The target was a DUF4440 domain-containing protein from Gammaproteobacteria.

Target sequence: MNKAIILASENIHTLHKWIQQVFTDRNGKGLEVMEELISSFDPEFTMITQQGKVIGVPEVKQLFTSSLGKRPKLEIIIEDIVPIFNDKGIVTIRYCEIHHECHQYKKRISTAIIDTSSEKLRWLYLHETPISE

Starting nanobody, numbered sequentially along its chain: EVQLLESGGGEVQPGGSLRLSCAASGFYVIFEAVSWYRQAPGKQREWVSTIRYGDKTEYAESVKGRFTISRDNAKNTLYLQMSSLRAEDTAVYYCAKPSGGLSPYSPDDYGYWGQGTLVTVKP

Every structure and effect on binding described here was computed, not measured in an experiment.

## Step 1: Y53S+L102F

In the starting nanobody, Tyr53 of CDR2 rested against target His13, while Leu102 of CDR3 lay against target Lys107 and Glu133. With serine and phenylalanine in their places, the design ranked far lower. No reliable binding pose emerged, and the loss could not be assigned to either substitution alone. Both were discarded.

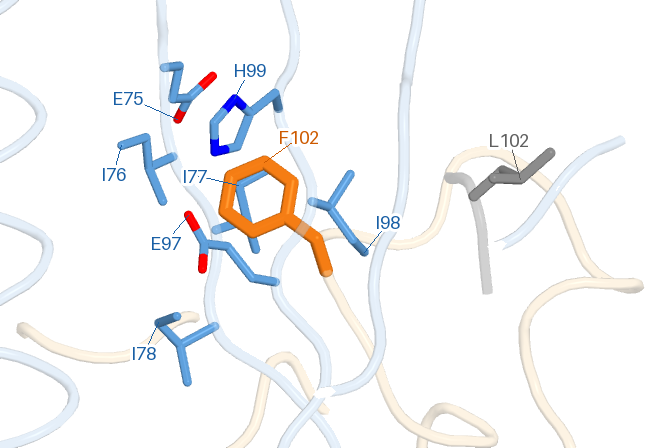
L102F overlaid on the earlier pose near target Ile77 and Ile98, with the old side chain gray, the new one orange and target residues blue. In every panel, a dashed line is a polar contact in that particular model; some don't hold up in repeat predictions, and the text doesn't count them.

## Step 2: A33R

Ala33 in CDR1, whose methyl side chain sat against target Glu79, became arginine. This substitution was predicted to stabilize the complex. Arg33 formed a salt bridge with Glu79, so the gain probably came from giving an acidic neighbor a complementary charge. The variant became the running best.

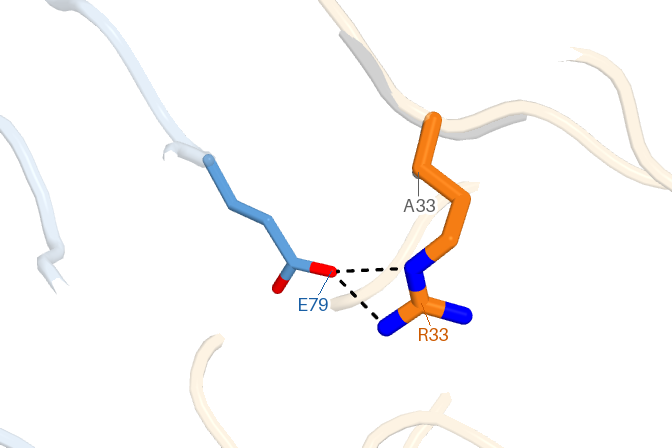
A33R beside target Glu79.

## Step 3: Y53N

Asparagine replaced binder Tyr53, removing the ring that lay on target His13. The variant ranked far below the running best and could not be placed on the target with confidence. A short polar amide probably could not reproduce the broad contact that an aromatic ring offers a histidine.

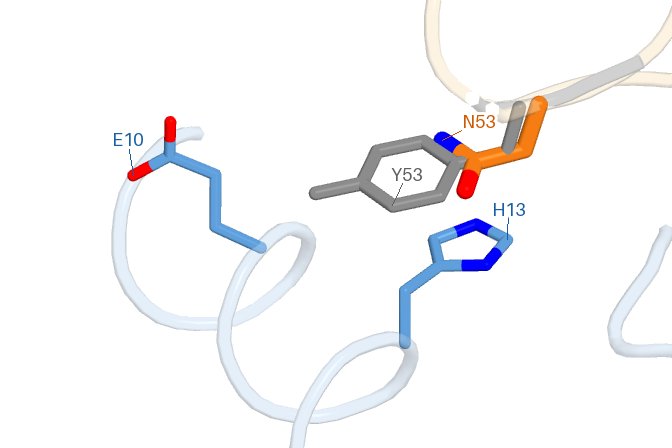
Y53N with target Glu10 and His13.

## Step 4: L102G+S103D

In the running best, CDR3 Leu102 leaned on target Tyr105 and Glu133, and its neighbor Ser103 only grazed that tyrosine. Changing them to glycine and aspartate was predicted to be helpful, and both were carried forward.

The Gly102 backbone hydrogen-bonded to target Lys107, whereas Asp103 found no lasting partner. Binder Pro104 also settled against Lys107, and the binder's Tyr105 hydrogen-bonded to the target's Tyr105. A close approach of like charges between binder Glu32 and target Asp80 disappeared, though another arose between binder Asp109 and target Glu79. Glycine's flexibility may have let the loop fit better, but neither substitution was tested alone.

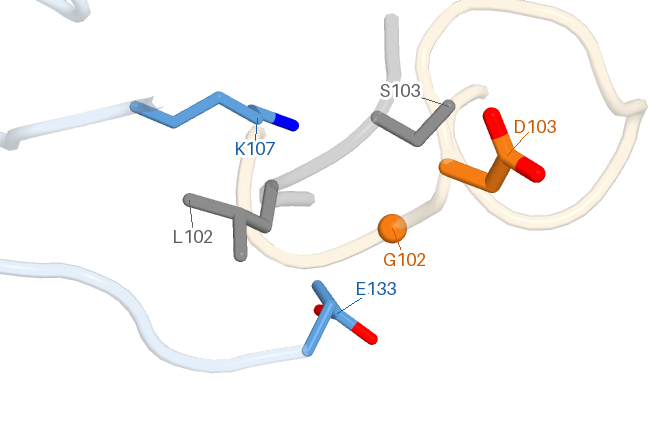
L102G+S103D near target Lys107 and Glu133, with the old binder overlaid on the new pose.

## Step 5: Y53T

Binder Tyr53, still against target His13, was exchanged for threonine. The prediction was a strongly destabilized complex, with no dependable pose. Threonine retains a hydroxyl but is short and branched, which suggested that tyrosine's reach and flat surface mattered more than simply having that group.

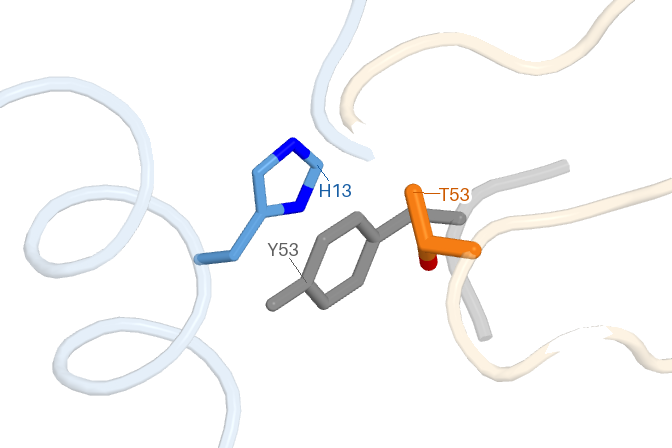
Y53T next to target His13.

## Step 6: Y53Q+S99T

Glutamine took the place of binder Tyr53 on target His13, and threonine replaced CDR3 Ser99, which brushed target Asp80. Together they ranked far lower, leaving the binding mode uncertain. Given the single substitutions at position 53, losing the ring was the likelier cause, while the effect of S99T remained unknown.

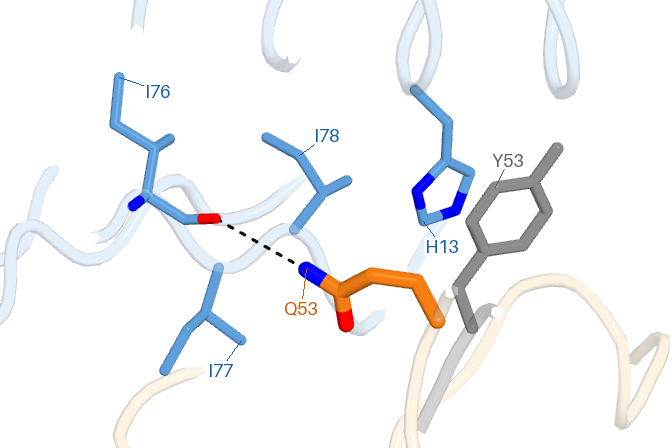
Y53Q with target His13, Ile76, Ile77 and Ile78.

## Step 7: Y28K+G101A

Tyr28 in CDR1 lay against target Met1, and Gly101 in CDR3 made glancing contact with target Lys107 and Ile131. Substituting lysine and alanine was predicted to be harmful, and the pair was dropped. Lys28 still touched Met1, and Ala101 still skimmed Lys107. These small contact changes did not explain the decline or show which substitution caused it.

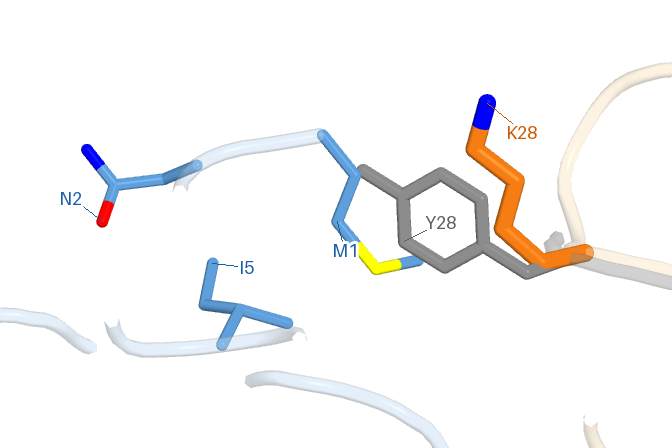
Y28K near target Met1, Asn2 and Ile5.

## Step 8: E32D

Glu32 in CDR1 rested on target Asp80 and hydrogen-bonded to the backbone of both Asp80 and Ile81. Shortened to aspartate, it gave a design that ranked lower.

Asp32 kept the contacts with Asp80 but lost the bond to Ile81, and its charge now sat close to that of Asp80. Binder Pro98 also lost contact with target Glu79. Glutamate's extra methylene apparently let it reach the backbone while keeping the acids apart.

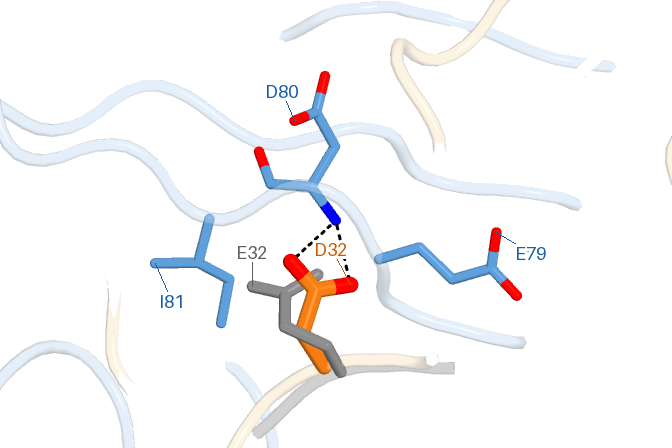
E32D beside target Glu79, Asp80 and Ile81.

## Step 9: E32R

Arginine reversed the charge of binder Glu32, the partner of the target backbone at Asp80 and Ile81. This was predicted to be very harmful, and no credible pose was found. Although a positive charge might seem suited to this acidic stretch, arginine's side chain cannot accept hydrogen bonds from backbone amides, which was probably glutamate's role.

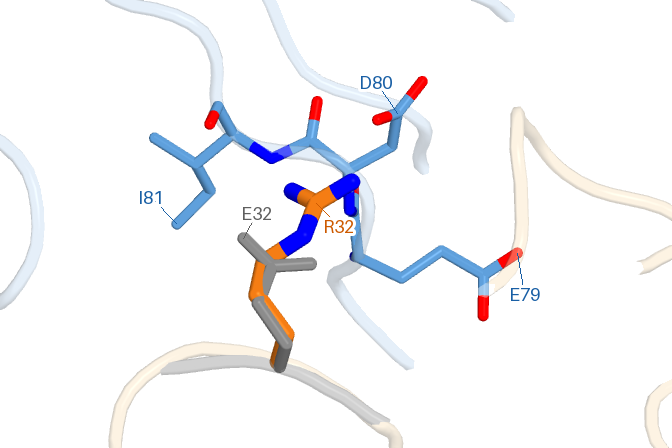
E32R overlaid on the earlier pose, with target Glu79, Asp80 and Ile81.

## Step 10: E32W

The same binder glutamate, bonded to target Asp80 and Ile81, was next changed to tryptophan. The design ranked far beneath the running best and lacked a well-defined pose. The indole offered no substitute for the carboxylate and may also have been too bulky for the site.

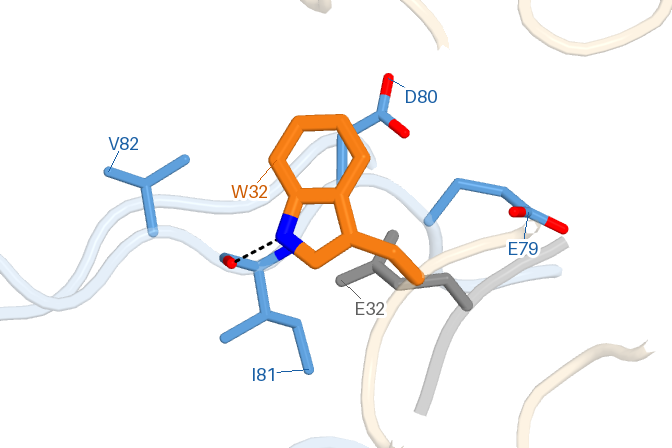
E32W with target Glu79, Asp80, Ile81 and Val82.

## Step 11: R52K

Arg52 in CDR2 formed a salt bridge with target Glu75 and lay along target Ile77. Lysine here was predicted to be harmless but brought no clear gain, so arginine stayed.

Lys52 held no persistent contact. In CDR3, Pro104 and Asp109 lost their contacts with target Lys107, and the hydrogen bond between the two Tyr105 residues disappeared, while binder Asp103 came to rest on target Tyr105. The contacts did not explain why these losses cost so little, but the Glu75 bridge appeared dispensable.

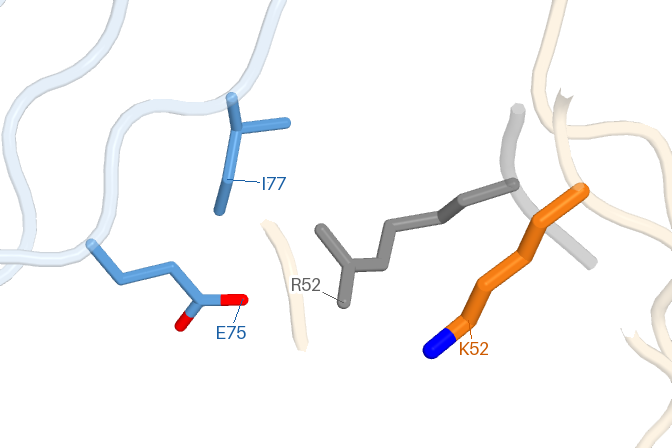
R52K near target Glu75 and Ile77.

## Step 12: E32D+R33F

This step changed two CDR1 neighbors: Glu32, bonded to the target backbone at Asp80 and Ile81, and Arg33, paired with target Glu79. The combination was predicted to destabilize the complex severely, and it gave no trustworthy pose. Because E32D alone had been less damaging, phenylalanine likely added to the harm by removing the salt bridge or crowding the site.

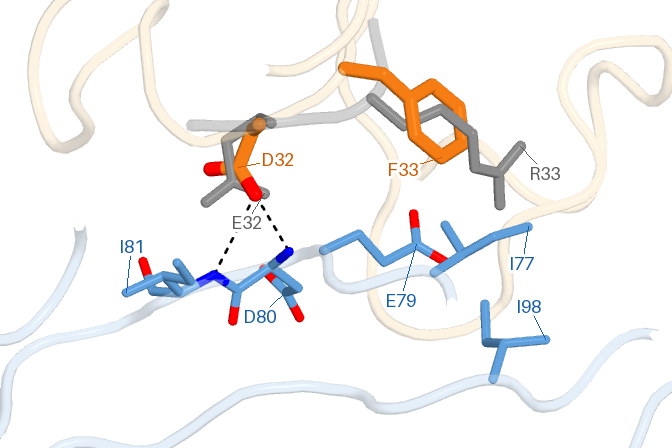
E32D+R33F with target Ile77, Glu79, Asp80, Ile81 and Ile98.

## Step 13: Y28M

Methionine replaced binder Tyr28, which rested on target Met1. The design ranked about level with the running best and was not adopted. Met28 touched both Met1 and Ile6 of the target, suggesting that a flexible nonpolar chain could stand in for the ring. In CDR3, Asp103 gained contact with target Tyr105, while Pro104 left target Lys107 and the bond between the Tyr105 residues was lost.

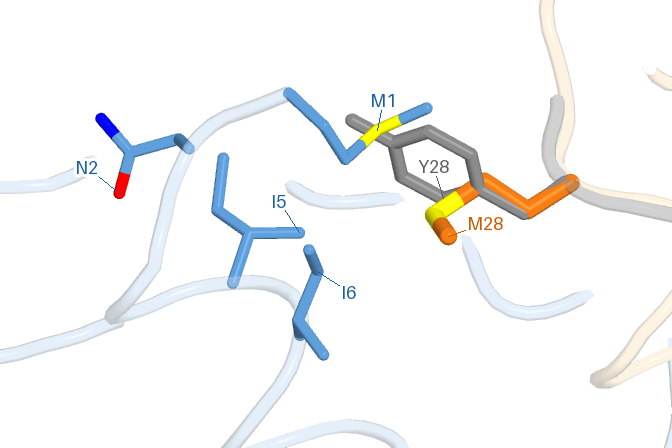
Y28M beside target Met1, Asn2, Ile5 and Ile6.

## Step 14: D109G

Asp109 in CDR3 made a salt bridge with target Lys107 but also sat near the negative charge of target Glu79. With glycine in its place, the design ranked far higher and became the running best.

Gly109 had no regular contact with the target. Binder Asp103 now lay on target Tyr105, and binder Tyr105 met target His100 while losing its hydrogen bond to that tyrosine. Relief of repulsion from Glu79 plausibly outweighed the lost salt bridge, although added loop flexibility may have contributed.

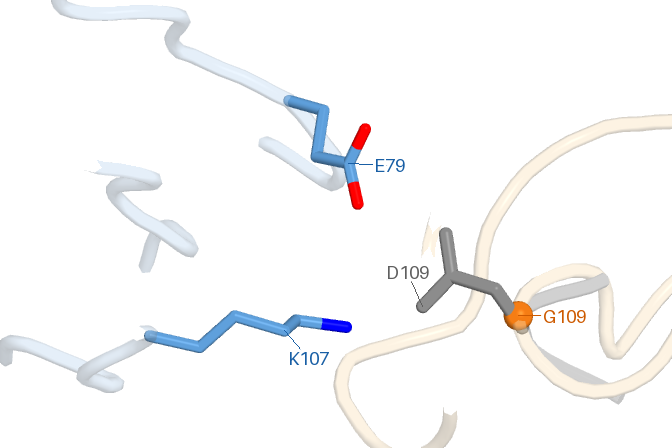
D109G with target Glu79 and Lys107.

## Step 15: P98H

Pro98 in CDR3, seated against target Glu79, became histidine. The variant ranked lower, so proline was retained.

His98 kept that contact and added a hydrogen bond to Glu79. Binder Ser99 also bonded to target Asp80, and binder Tyr28 reached target Ile6. However, the binder lost the packing of Arg33 on Glu79 and of Arg52 on Ile77, along with Gly102's backbone bond to Lys107. The larger, less constrained residue may have unsettled its neighbors.

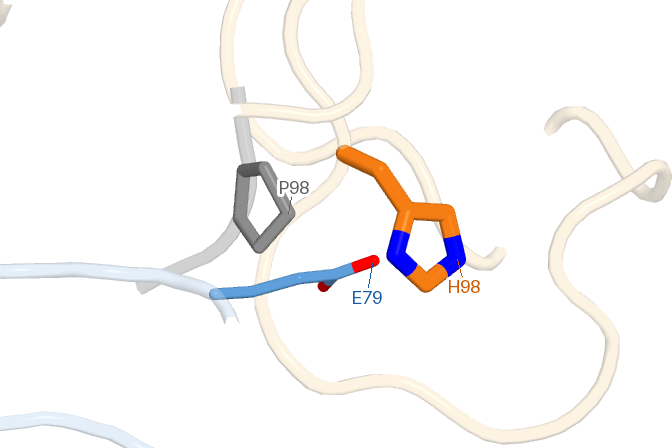
P98H next to target Glu79.

## The resulting design

The best design overall carried A33R+L102G+S103D+D109G. It ranked far higher than the starting nanobody, and its interface was predicted with confidence.

Final sequence: EVQLLESGGGEVQPGGSLRLSCAASGFYVIFERVSWYRQAPGKQREWVSTIRYGDKTEYAESVKGRFTISRDNAKNTLYLQMSSLRAEDTAVYYCAKPSGGGDPYSPDGYGYWGQGTLVTVKP

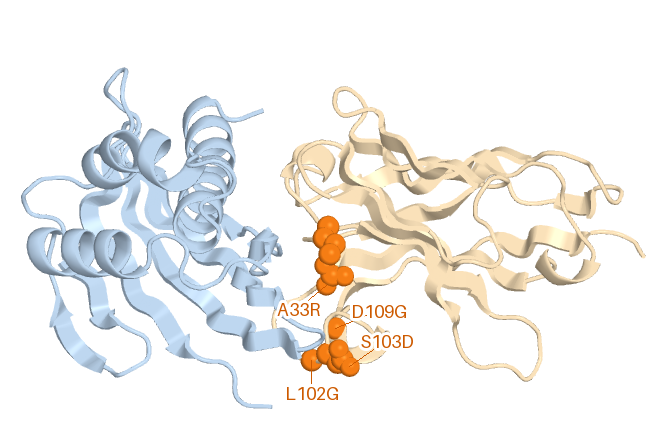
The final complex, with the target pale blue, the binder pale orange and side chains that differ from the start as orange spheres.

Against this target, the predictions favored a binder with glutamate at 32 to reach the backbone of target Asp80 and Ile81, arginine at 33 to pair with target Glu79, and proline at 98 beside that same acid. They favored tyrosine at 53 on target His13, although no other aromatic residue was tried there. Binder Phe31, lying on the target helix from Ile6 to His13, and Lys97, bridging to target Asp80, were part of the interface but were never varied.

In CDR3, the preferred design offered a glycine-rich backbone at 100 to 102 to target Lys107, with Pro104 and Tyr105 covering the target's Ile98, His100 and Tyr105. Binder positions 28 and 52 tolerated methionine and lysine, respectively. The predictions argued against smaller polar residues at 53, a shorter, positive or bulky side chain at 32, histidine at 98, and an acid at 109 close to target Glu79.